The binder covers a surface of the acyl-CoA thioesterase YciA from Paraburkholderia where a helix lies beside the edge of a β-sheet. Every structure and outcome here is a computed prediction, untested by experiment.

Target: MPADTNPYGDIFGGWLVSQMDLAASAFASRHSGGRTVTAAIDAISFLRPVRVGDEVSVYASLLSVGRTSMSIAVEAWQRDRNSEDTQPVTKAKFTFVALDETGRPRPVQFQ

Starting binder: MKFRFKLLEVKSRLRSGYSLKEIEEEVRSLAERLKAKKGDFVVVFFPDGSYIILEVVEEEEEQ

Edits are always to the binder, and each mutant is made from the incumbent, the best design so far.

What does F41K do, given that F41, on the binder's second strand, packs against target A26, F27 and R30? Predicted affinity is much lower. Lysine keeps the backbone hydrogen bond to target A60 but loses A26. A positive charge probably suits neither this largely nonpolar patch nor R30 beside it.

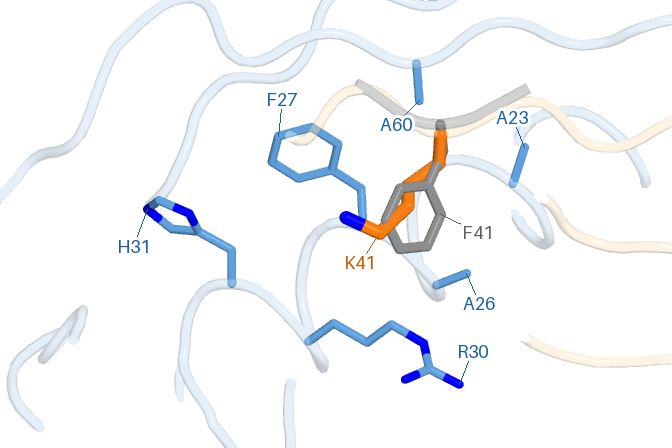
F41K near target A26, F27 and R30, with the old side chain gray, the new one orange and target residues blue. In every panel, a dashed line is a polar contact in that particular model; some don't hold up in repeat predictions, and the text doesn't count them.

How do F41I, V43T and Y51R fare together, when V43 rests on target A23 and Y51 on target L22? Predicted affinity is about the same. I41 still covers target A26 and F27, and R51 reaches L22, while T43 leaves A23. Isoleucine may preserve enough nonpolar contact, though gains and losses could also cancel.

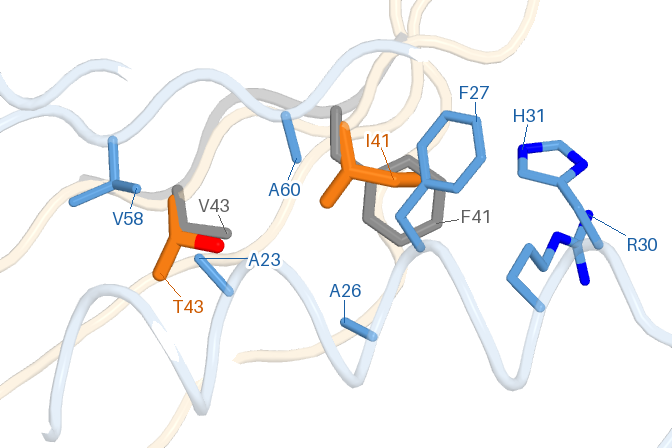
F41I and V43T with target A23, A26, F27 and V58.

What follows from R33M, K35E and G39S? Helical R33 hydrogen-bonds to the backbone of target T86, K35 grazes target Y59, and G39's backbone bonds to target H31. The mutant is predicted to bind far more weakly. No reliable pose emerges, so the contacts cannot explain why.

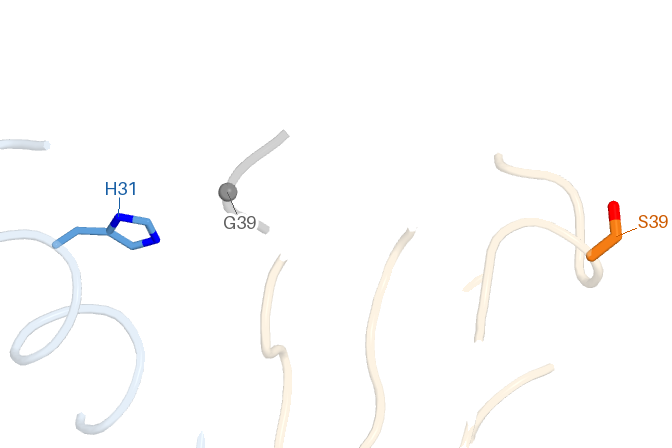
G39S beside target H31, with the mutant laid onto the earlier design's pose.

What about K37N, in a loop where lysine hydrogen-bonds to target S61? Predicted binding hardly changes. Asparagine finds no lasting partner, which suggests that the lysine's bond is dispensable.

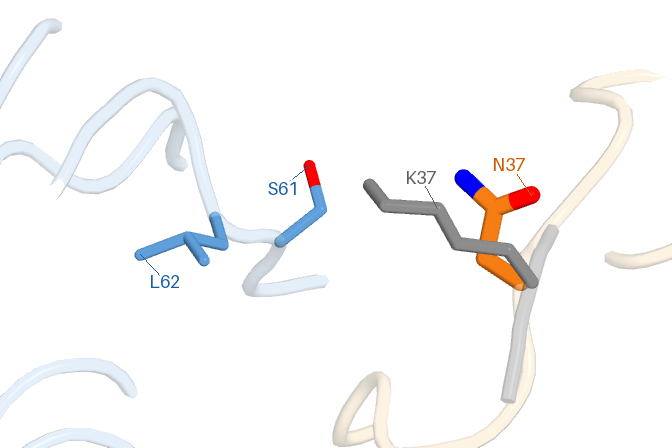
K37N near target S61 and L62.

What happens with D40T, where the second strand's aspartate packs on and hydrogen-bonds to target Y59 and S61? The edit is predicted to diminish binding. Threonine only leans on S61. Losing the carboxylate's hydrogen bonds and the contact with Y59 is a likely cause.

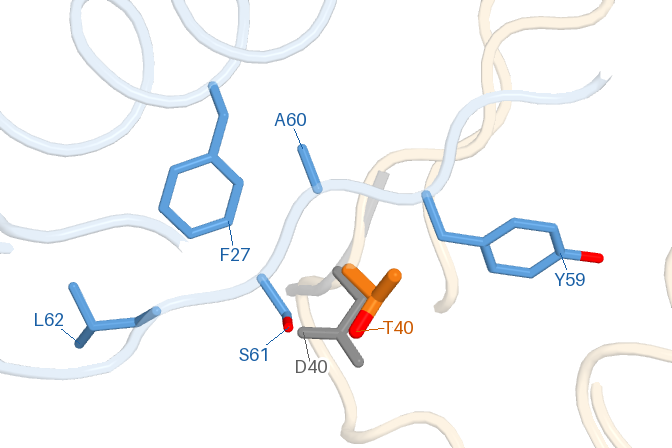
D40T with target Y59 and S61.

How does the binder take F41Q, P47H and Y51W, which alter F41's helix contact, P47's contact with target G53 and Y51's with target L22? It comes out behind in the prediction. Q41 bonds to the backbone of target A23 but packs only on F27; H47 shifts to target V52, and W51 keeps L22. Reduced nonpolar cover at 41 may contribute, but the edits cannot be separated.

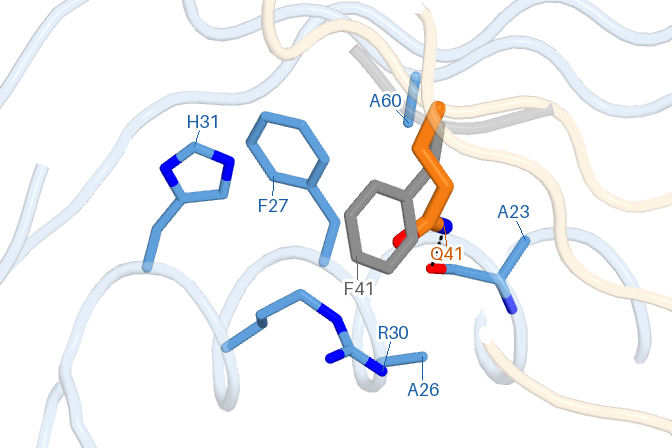
F41Q with target A23, A26, F27 and R30.

What of F41P, where phenylalanine pairs its backbone with target A60? Predicted affinity decreases sharply, and the model cannot place the binder confidently. Proline lacks an amide hydrogen and fits strands poorly, so it probably disrupts the pairing.

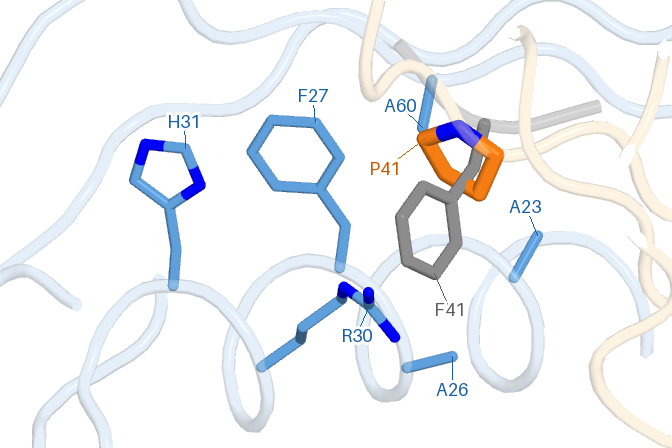
F41P with target F27 and A60.

What comes of G39Y, P47S and E55K? G39 bonds to target H31, P47 touches target G53, and the binder's E55 forms a salt bridge with target R30. The mutant falls far behind in the prediction. The pose shifts: Y39 meets target Y59 and E75, S47 bonds to target E55, and K55 has no steady partner. A bulky 39 or the reversed charge could be responsible.

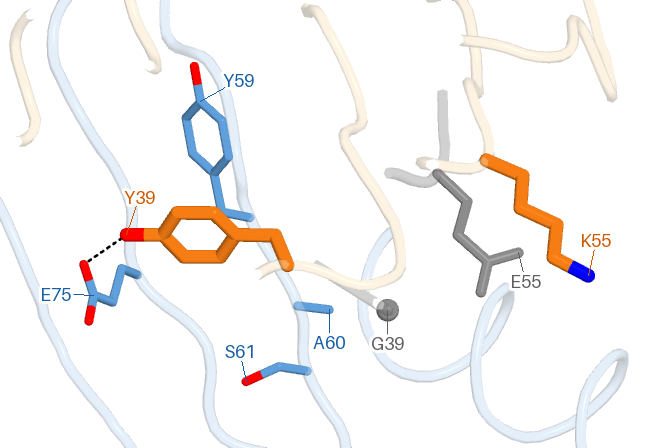
G39Y and E55K with target Y59 and E75, the old binder laid onto the new pose.

And Y18W, replacing a loop tyrosine that packs on and hydrogen-bonds to target E55? Predicted affinity stays about level. Tryptophan makes no stable contact, so the tyrosine seems to contribute little.

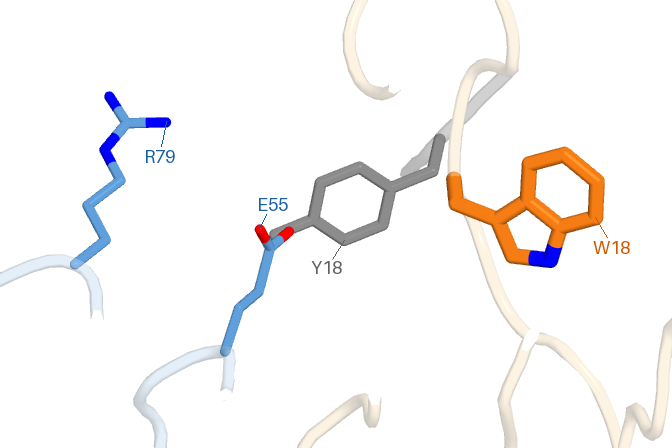
Y18W near target E55 and R79.

What does V43T do alone, where valine touches target A23 and pairs its backbone with target V58? It is predicted to boost binding, and this mutant becomes the incumbent. Threonine, β-branched like valine and well suited to strands, keeps both contacts. Elsewhere, binder R33 gains target W77 and F41 gains target H31, while hydrogen bonds to target S61 disappear. A subtle reseating may explain the gain.

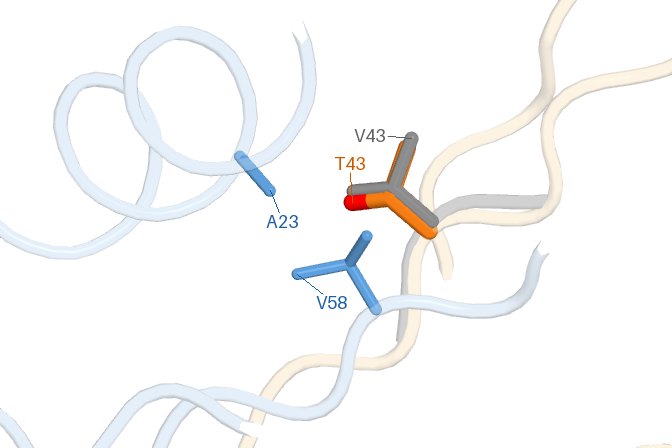
V43T with target A23 and V58.

How do K6R, D40Y and Y51L fare? K6 sits near the like charge of target R30, D40 bonds to target Y59, and Y51 touches target L22. Predicted affinity is far lower. With no trustworthy pose, the cause is unclear, though losing aspartate would fit the D40T result.

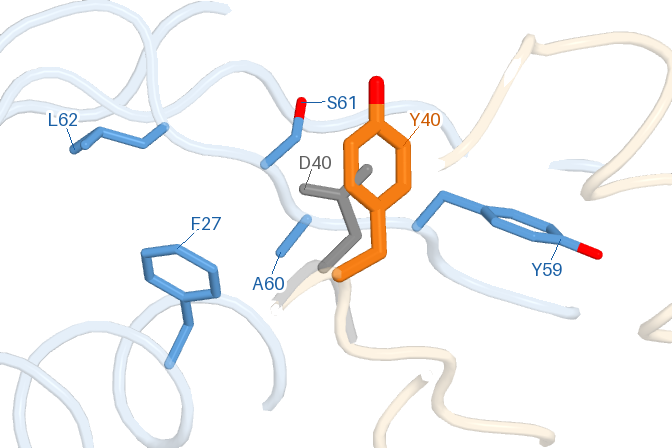
D40Y with target Y59 and S61.

What about L8I, F45M and E55K? L8 lies against target R30, F45 packs on target Q19, L22 and V58, and binder E55 now just brushes target H31. The set is predicted to diminish binding greatly. I8 scarcely reaches R30, M45 loses V58, and K55 has no steady contact. Thinner packing or the charge reversal may be at fault.

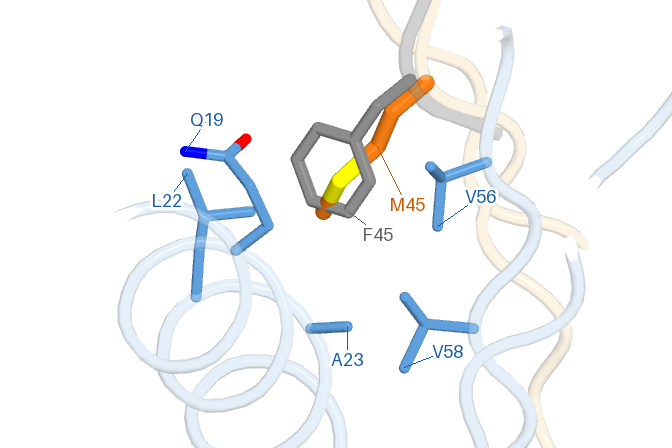
F45M with target Q19, L22 and V58.

What does Y18K bring, now that the tyrosine only skims target E55? The prediction is essentially unchanged. Lysine forms a salt bridge with that glutamate, but such pairs often yield little when water competes for both charges.

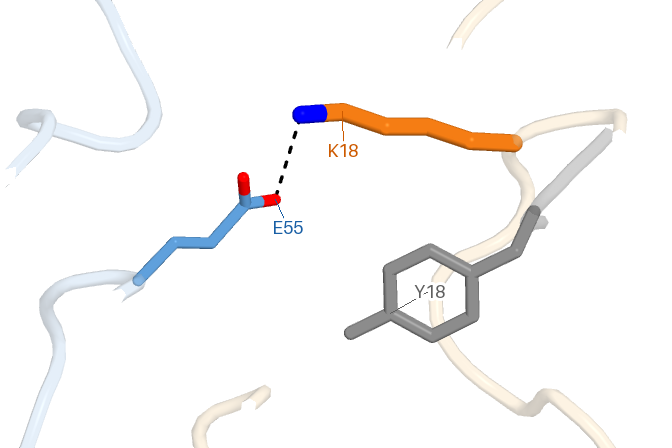
Y18K beside target E55.

What results from R33L, D40N and F41W? R33 touches target W77 and T86, D40 engages target Y59 and S61, and F41 lies on the target helix. The mutant is predicted to bind much more weakly. W41 keeps phenylalanine's contacts, but L33 loses the hydrogen bond to T86 and N40 loses Y59. Those losses are plausible causes, as is tryptophan's bulk.

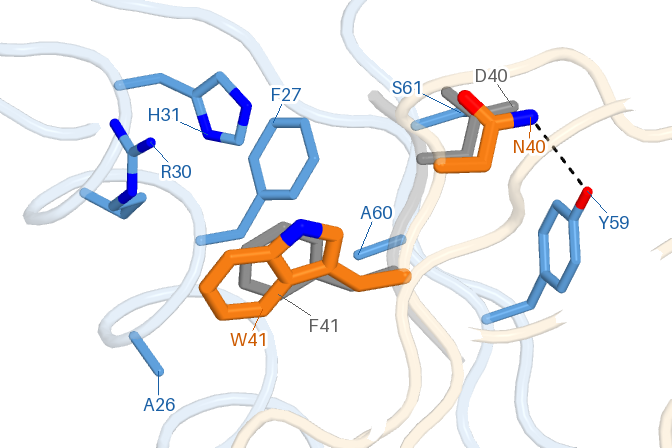
F41W and D40N with target F27, R30, Y59 and S61.

How do E26W, V44N and F45Y turn out? Helical E26 packs on target R79, V44 grazes the target's edge strand, and F45 contacts target Q19, L22 and V58. Predicted affinity decreases. W26 spreads over target S57, R79 and T86, N44 bonds to S57, and Y45 bonds to Q19's backbone but leaves L22. The new contacts may not repay that lost packing or asparagine's poorer fit in a strand.

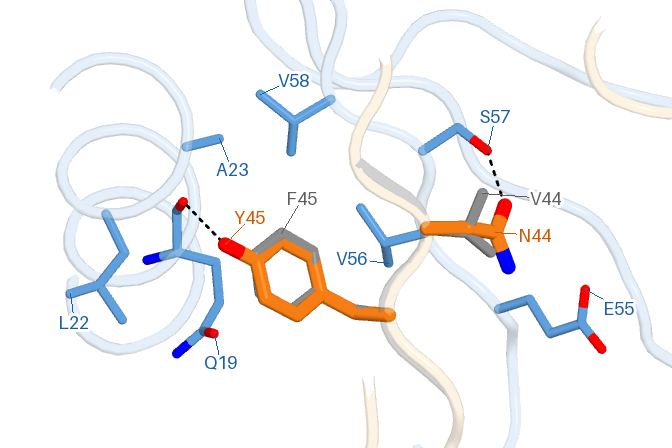
F45Y and V44N with target Q19, L22 and S57.

What about K35G, E58D and E60N, at positions with no steady target contact? The mutant comes out ahead in the prediction and takes over as incumbent. The new residues also stay clear of the target, though binder Y18 now packs on and bonds to target R81. The effect is presumably indirect, and no single edit can be credited.

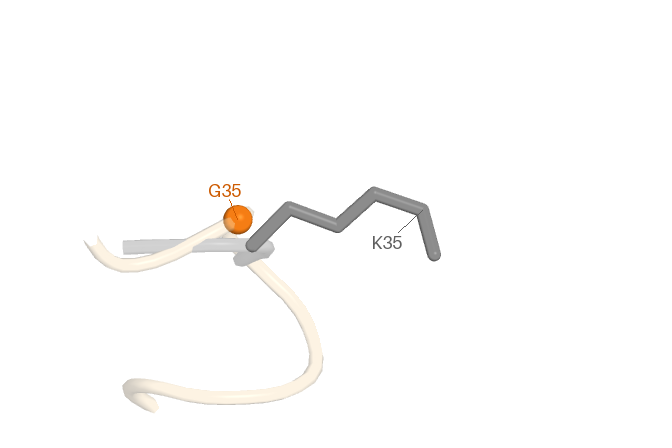
K35G, with no target residue close enough to be drawn.

What do E32V, F41I and D48S do, when only F41 has steady contacts, with target A26, F27, R30 and H31? Predicted affinity is much the same. I41 keeps F27 and R30, binder I53 picks up A26, and S48 grazes target M1. Again, a smaller hydrophobic residue seems tolerable at 41.

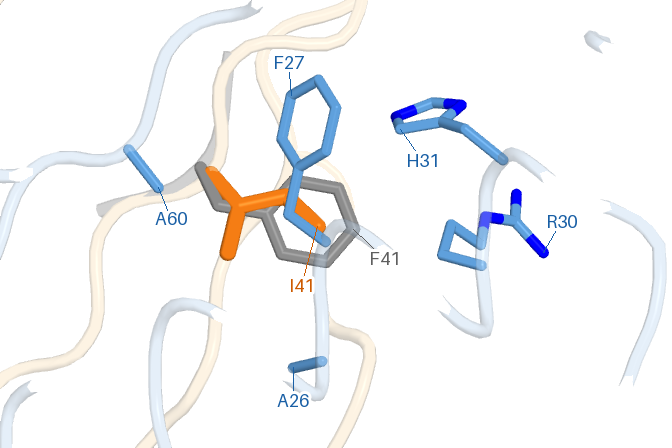
F41I with target A26, F27 and R30.

The best design carries V43T, K35G, E58D and E60N. It has a confidently modelled interface and is predicted to bind far more tightly than the start.

Final binder: MKFRFKLLEVKSRLRSGYSLKEIEEEVRSLAERLGAKKGDFVTVFFPDGSYIILEVVDENEEQ

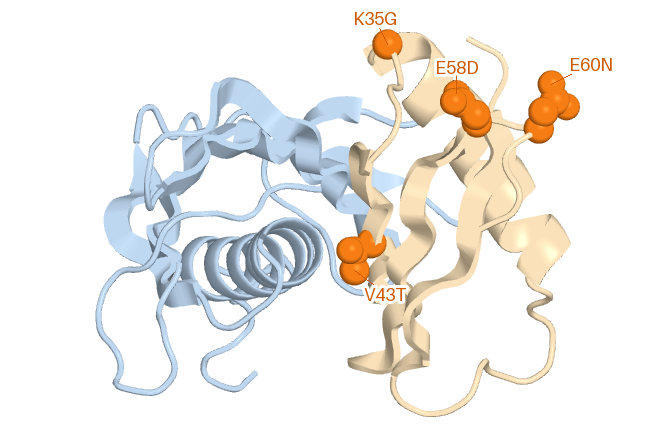
The final complex, with the target pale blue, the binder pale orange and the changed side chains as orange spheres.

The predictions favor a binder strand that extends the target's sheet, pairing positions 41, 43 and 45 with target A60, V58 and V56 while their side chains cover the adjacent helix. Position 41 suits phenylalanine, or apparently isoleucine; avoid lysine and proline. Threonine is preferred to valine at 43, and aspartate to threonine at 40, facing target Y59 and S61. Phenylalanine at 45, glycine at 39, arginine at 33 and glutamate at 55 are prudent to keep, though they were changed only in combinations. Binder L30 and L34 supply nonpolar contact with target W77 but were never varied. Positions 18 and 37 tolerate change, and added polar contacts do not by themselves ensure higher predicted affinity.